# Recognition of lipoprotein LppV by a helical minibinder

A histidine on one strand of lipoprotein LppV, from Mycobacterium adipatum, lay against three aromatic side chains of the 74-residue minibinder examined here. Around it spread a surface of strands and loops bearing tyrosines, valines and acidic groups.

Target sequence: MAASDAEAELRTRPSFEEARQQYRAAIEGWAAQIASMSPELTWHVKEDSWGGCSGDYVDTAGVHTYAYVVFSAPIADEIWPSALDVVRHGAAQLGAANVTTPVDRPGDHHVVFSGNDGVTVEFGTKAAGVLSATSDCRLRRADMPPGS

Starting binder sequence: MTEFEREARDLARRFVEKHGDLSSEEQRLELQLAFFEIARRHGGDDFDYEEYARNLHRFMNDYDAFAREYVRRR

Co-folded model of the target and the binder:
């Protein structure tokens, strides 16, 4: 690996497997809290996937996790502020505290939470609510030194 | 290839030529928001956040793969 600093940084992070579990549990927990705010609102994880890294980590063995949840209905305007607060707090715990609001109008909302190293949480609603999360770059456990 | 796919590919090409490997949060966010705008235009009233989420992740992975190849040619 020519990028010795980049790989050394990745070795300090919890593994991809740990991130995948963490991010999956996070979006499921947020979705469950949001569903509790509205009768008959349900959700399911639609995708749980991964991809390579870019930026400082483009030439490493690093990978990121990605998952998204789809709700059974729109997130109603009446509960949107409360639902968004759940996601904002959770995203900040992942390090995604920067907020961008591309769309904010009745029946159509989209908020992006971003942090360092590609950590991203998106929450949108129109025909249905959709909640996604992308991790920063991680090494698979198999690619880490022993004892990691 | 649909016009949406063509515009997205053109966006990726221009971004790689200008910024390369997305070394900053701001550059990554800029690319993502530009892709969102393309998706909004093509979706119109039928825009769907589920379809967008699926397409975005594919787009970003394709971009990362292309940028990875670009870096390795250096």
């Amino acid at each position: 690996m020519a990028a010795s600093d980049a790989e050394a940084e990745l070795r300090t992070r919890p593994s991809f497997e740990e991130a995948r579990q963490q991010y999956r549990a996070a979006i499921e927990g947020w979705a469950a809290q949001i569903a509790s705010m509205s009768p008959e609102l349900t959700w399911h994880v639609k995708e749980d996937s991964w991809g390579g890294c870019s930026g400082d980590y483009v030439d490493t063995a690093g990978v990121h996790t990605y998952a998204y949840v789809v709700f059974s209905a729109p997130i109603a305007d009446e509960i949107w502020p409360s639902a968004l607060d759940v996601v904002r707090h959770g995203a900040a715990q992942l390090g995604a505290a920067n907020v961008t609001t591309p769309v904010d109008r009745p029946g159509d909302h989209h908020v992006v939470f971003s942090g360092n190293d590609g950590v991203t949480v998106e929450f949108g609603t129109k025909a249905a609510g959709v909640l996604s999360a992308t991790s920063d770059c991680r090494l698979r456990r198999a690619d880490m030194p022993p004892g990691s | 290839m649909t016009e949406f796919e063509r515009e997205a590919r053109d966006l990726a090409r221009r971004f790689v030529e200008k910024h390369g490997d997305l070394s900053s949060e701001e550059q990554r966010l800029e690319l993502q928001l530009a892709f969102f705008e393309i998706a909004r235009r093509h979706g119109g009233d039928d825009f769907d956040y589920e379809e967008y989420a699926r397409n975005l992740h594919r787009f970003m992975n394709d971009y990362d793969a292309f940028a990875r190849e670009y870096v390795r040619r250096r």

All structures and outcomes were computational predictions, and none was measured in an experiment.

The target histidine, H110, met the binder's F36 on helix 2 and its Y49 and Y52 on helix 3. Each mutant was compared with the parent, the best design up to that point. Mutations always refer to the binder, and the residues they contact belong to the target.

## 1. Q32F, F36D, Y49T and A53L

The binder's Q32 hydrogen-bonded to target E122, F36 and Y49 leaned on H110, and A53 sat against Y68. Predicted binding was far weaker, and no reliable pose emerged. Replacing two rings with small polar groups probably removed much of the packing, though the four mutations could not be separated.

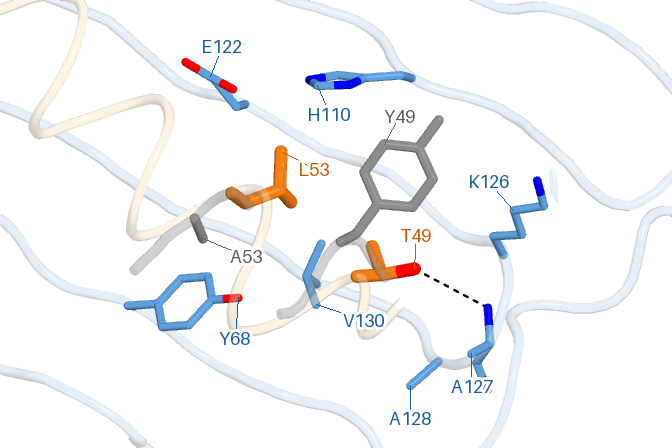
Y49T and A53L near target Y68, H110 and V130, with old side chains gray, new ones orange and target residues blue. Here and below, any dashes link polar atoms that lie close in one sampled model; a bond that most other predictions lack is treated as absent in the text.

## 2. R28Y, L33P, Y52I and N61K

In the parent, R28 hydrogen-bonded to target S54, L33 rested on T100, Y52 bridged H110 and E122, and N61 grazed W50. The mutant scored far below the parent and could not be placed with confidence. Proline may have distorted helix 2, and isoleucine lacked the ring and hydroxyl of Y52.

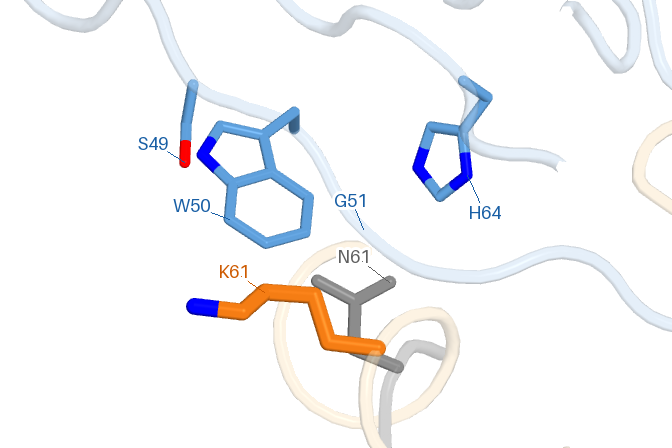
N61K near target S49, W50, G51 and H64, with the mutant overlaid on the parent's pose.

## 3. F36N and F47W

The binder's F36 covered target P102, V103 and H110, while F47, in a loop, brushed K126. The predicted effect was strongly negative. N36 hydrogen-bonded to H110 and W47 packed against K126, but binder Y52 lost its bond to E122. A small amide was probably a poor substitute for a ring on this largely nonpolar patch.

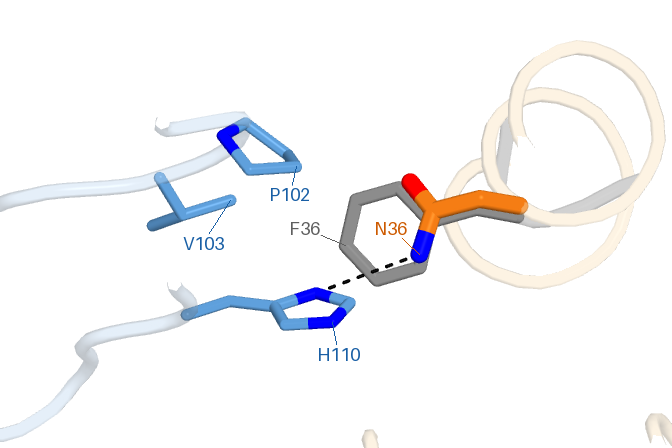
F36N beside target P102, V103 and H110.

## 4. L22M, Y49D, Y52F and H57F

Binder Y49 lay among target H110, G124, T125, K126 and V130 and hydrogen-bonded to D108 and the H109 backbone. Y52 and H57 bonded to E122 and H64 respectively, and L22 skimmed G55. This mutant was a much poorer predicted binder. D49 found backbone partners at T125 and K126 but no longer reached D108 or H110, and M22 made no lasting contact. Both phenylalanines packed without the former hydrogen bonds, so the loss may have had several sources.

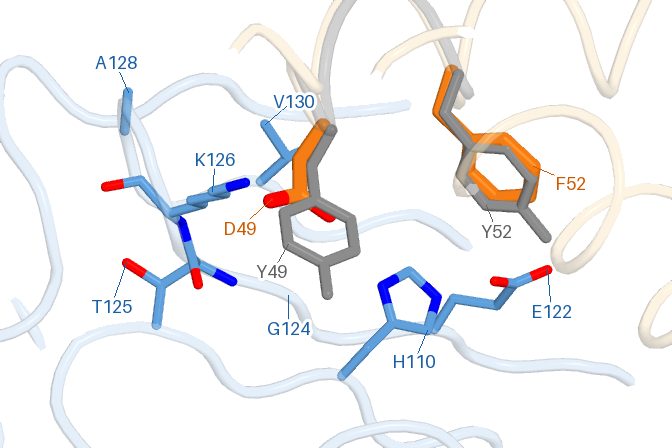
Y49D and Y52F near target H110, E122, T125 and K126.

## 5. Y49W, Y52T, R54M and R68Y

Besides the two tyrosines at target H110, these mutations replaced R54, which lay on target Y68, and R68, which hydrogen-bonded to the backbone of C53 and V58. They were expected to reduce affinity sharply, and the model gave no dependable pose. Tryptophan may have been too bulky at position 49, but the other three changes could equally have been responsible.

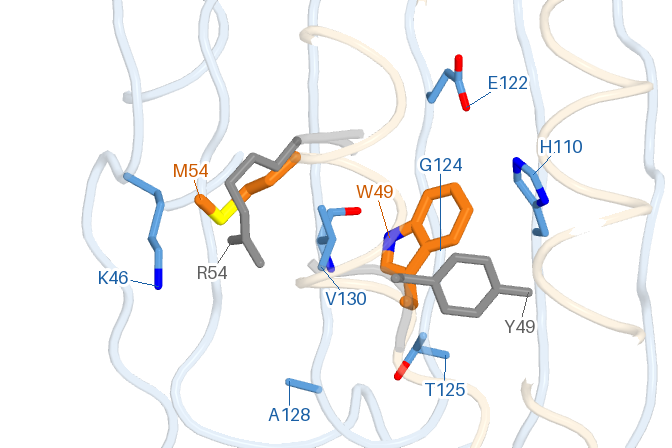
Y49W and R54M with target K46, H110, G124 and V130.

## 6. D64S and R72K

On helix 3, binder D64 hydrogen-bonded to target S54, whereas R72 had no stable partner. Predicted binding was essentially unchanged, and the parent was kept. S64 only grazed the loop and K72 remained free, suggesting that the aspartate's bond contributed little.

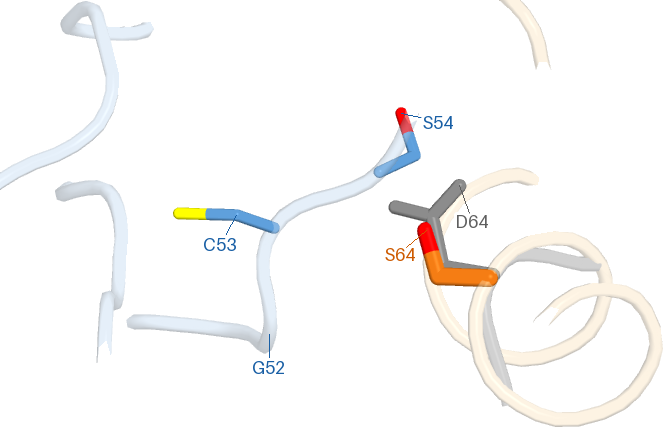
D64S beside target G52, C53 and S54.

## 7. R40Y, E50L, D64N and R72I

The binder's R40 formed a salt bridge with target D108, close to the like-charged R105, and E50 formed one with K46. D64 bonded to S54, and R72 was unengaged. The mutant scored level with the parent and was set aside. Y40 hydrogen-bonded to both R105 and D108, L50 kept the packing on Y68 and V70, and N64 reached the G52 backbone. Either the salt bridges mattered little or the new contacts offset them.

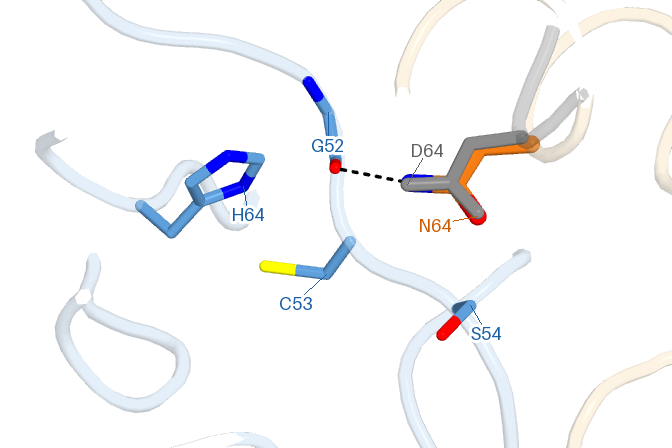
D64N near target G52, C53, S54 and H64.

## 8. E25K, L33P, R40H and D64P

In the parent, E25 hydrogen-bonded to target S114, L33 touched T100, R40 paired with D108 and D64 bonded to S54. The predicted effect was negative. K25 and P33 lost hold of the target and P64 scarcely met it, although H40 still bonded to D108. Proline cannot donate a backbone hydrogen bond, so both helices may have been strained. Yet a pose survived, implying that L33P alone did not explain the second mutant.

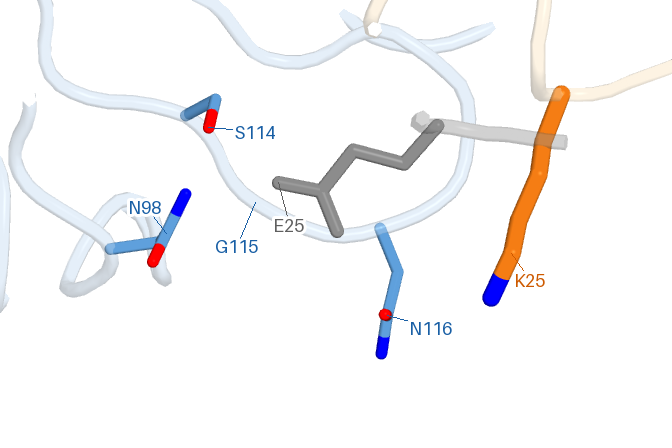
E25K near target N98, S114, G115 and N116.

## 9. L33H and Y52N

Binder L33 packed against target T100, and Y52 joined H110 to E122. Predicted binding became much weaker, with no trustworthy arrangement of the complex. Both mutations put more polar groups where hydrophobic surface had met the target's strands, a plausible cause of the loss.

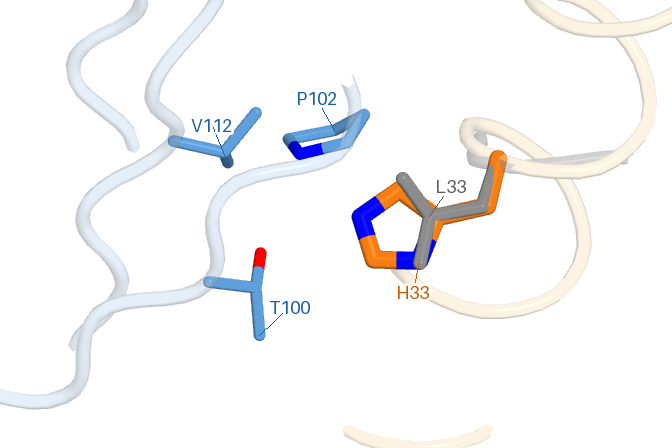
L33H among target T100, P102 and V112.

## 10. E25N, D45A, F47R and Y52W

The parent's E25 bonded to target S114, the D45 backbone bonded to K126, F47 grazed that lysine, and Y52 met H110 and E122. The mutant scored well below the parent, by a wide margin. N25 hydrogen-bonded along the G115 to D117 segment, and W52 kept both of the tyrosine's partners. However, A45 let go of K126, and binder Y49 lost its bond to H109. The binder loop may have shifted, but the contacts did not clearly explain so large a drop.

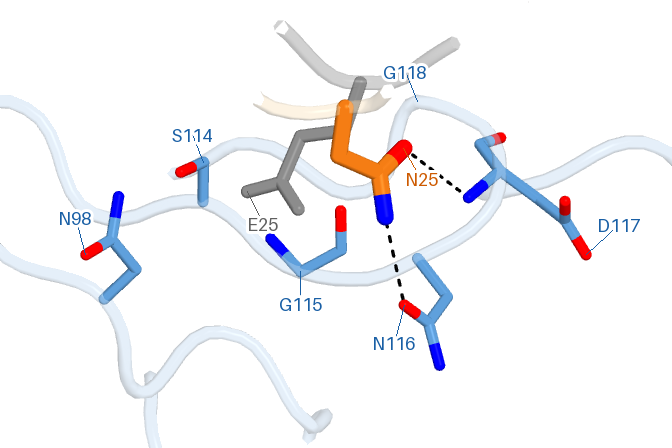
E25N beside target S114, G115, N116 and D117.

## 11. L22R and Q32R

Binder L22, in the loop before helix 2, only brushed target S54 and G55, while Q32 hydrogen-bonded to E122. The pair was expected to enhance affinity, and this mutant became the parent. R22 bonded to the G55 backbone, packed on V58 and formed a salt bridge with D59. R32 lay across T120, paired with E122 and hydrogen-bonded to T134. Long cationic side chains appeared to suit these acidic sites, although neither mutation was tested alone.

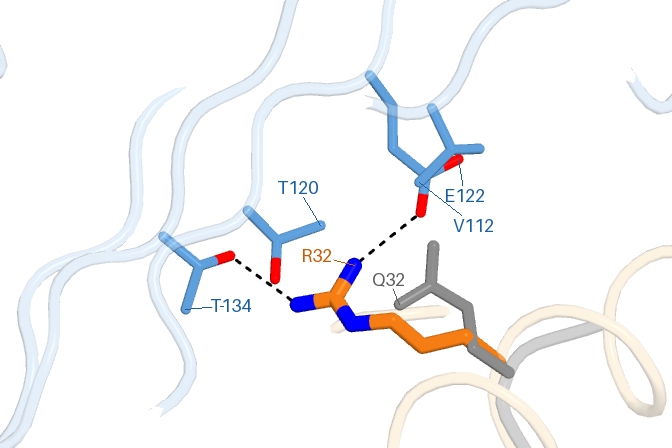
Q32R with target V112, T120, E122 and T134.

## 12. D45E and A53S

Both binder residues hydrogen-bonded through their backbones, D45 to target K126 and A53 to Y66. The predicted effect was neutral, so the parent stood. E45 preserved its bond, while S53 lost its own but still packed against Y68. These conservative changes seemed to be tolerated.

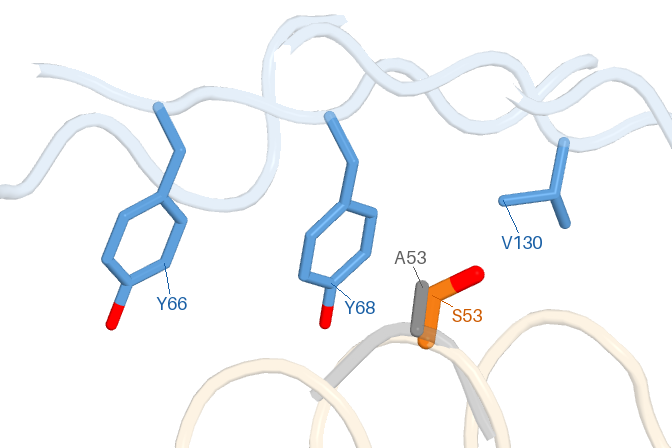
A53S near target Y66, Y68 and V130.

## 13. E25Q, L29F, F36Q and A53G

In the current parent, E25 touched target D117 and bonded to the G118 backbone, and L29 skimmed V112. F36 covered P102, V103 and H110, and A53 met Y66 and Y68. The result was a far poorer predicted binder without a convincing pose. Loss of the F36 ring was again a suspect, though glycine could also have loosened helix 3.

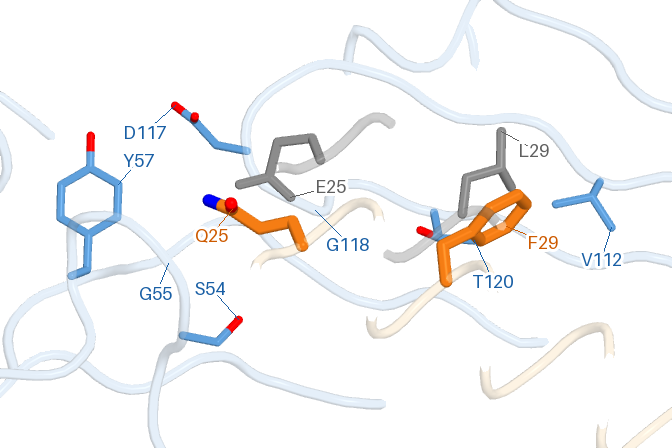
E25Q and L29F near target V112, D117, G118 and T120.

## 14. R32I and R54H

Binder R32 engaged target T120, E122 and T134, and R54 rested on Y68. The mutant scored about the same as the parent and was not adopted. Both new side chains made only glancing contact, while binder R58 gained a salt bridge with target E47. The R32 salt bridge was apparently dispensable in this setting, perhaps because the new one compensated.

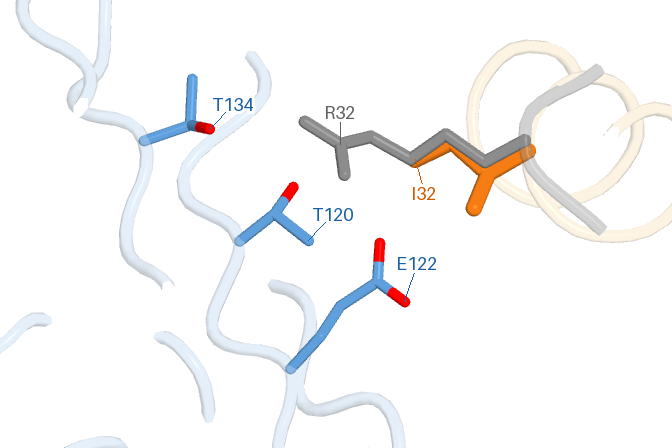
R32I beside target T120, E122 and T134.

## 15. S23P, E25D, L56T and D64N

The parent's E25 contacted target D117 and G118. The other three residues were marginal, with S23 near G55, L56 near E122, and D64 now only grazing G52 and S54. Predicted binding was stronger, and all four mutations were carried forward. D25 packed on N116 and bonded to the D117 backbone despite the like charge, and T56 settled on Y66. N64 hydrogen-bonded to S54 and the G52 backbone. P23 added no contact but may have stiffened its loop, where binder R22 switched its salt bridge from D59 to D56. The gain could not be assigned to one mutation, and D64N had earlier appeared in a neutral mutant.

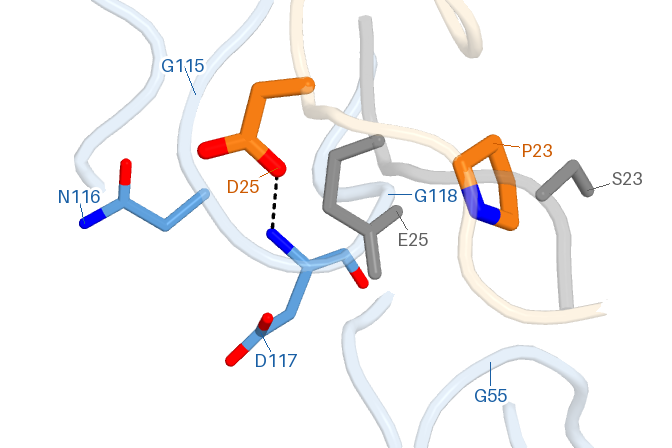
E25D and S23P near target G55, N116, D117 and G118.

## 16. E17R and R54H

Binder E17, on helix 1, made no lasting target contact, and R54 lay on Y68. Predicted affinity hardly moved, and the parent was retained. R17 stayed unengaged and H54 kept the packing. Binder R58 again paired with target E47, while T56 left Y66, possibly an even exchange.

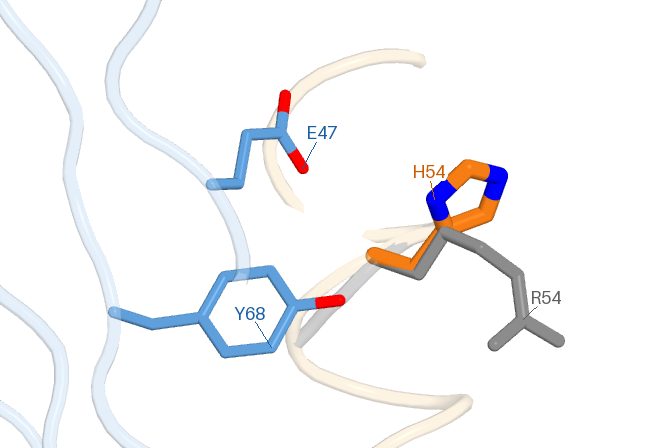
R54H with target E47 and Y68.

## What LppV asked of a binder

The best design was mutant 15, which carried L22R, S23P, E25D, Q32R, L56T and D64N. It was a better predicted binder than the start, with a confidently modelled interface.

Final binder sequence: MTEFEREARDLARRFVEKHGDRPSDEQRLELRLAFFEIARRHGGDDFDYEEYARNTHRFMNDYNAFAREYVRRR

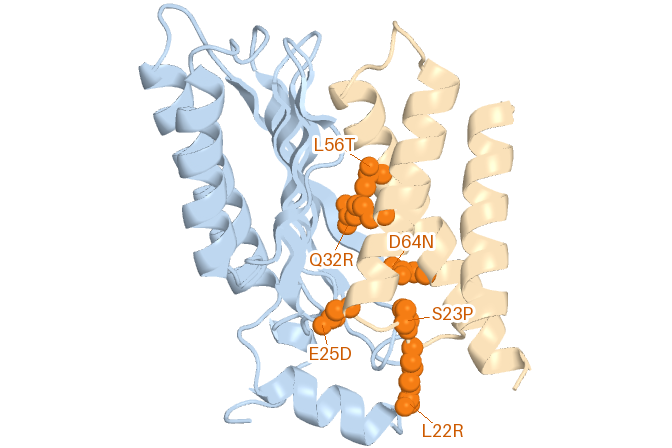
The final complex, with the target pale blue, the binder pale orange and side chains that differ from the start shown as orange spheres.

The predictions favored keeping the binder's aromatic cluster around target H110: phenylalanine at 36 against P102 and V103, tyrosine at 49 reaching D108, and tyrosine at 52 reaching E122. Every mutant that altered one of these scored far lower, even with another ring, although each carried additional mutations. The predictions also favored leucine at 33 against target T100, and accepted a small side chain at 53 beside Y68.

Around this core, they favored arginines at binder positions 22 and 32 facing acidic groups, with 32 appearing replaceable. They likewise favored the combination of a loop proline at 23, aspartate at 25, threonine at 56 against target Y66, and asparagine at 64 beside S54. Positions 17, 40, 50, 54 and 72 tolerated some substitution. The changes to avoid, as modelled, were small polar replacements for the central rings and prolines within the binding helices.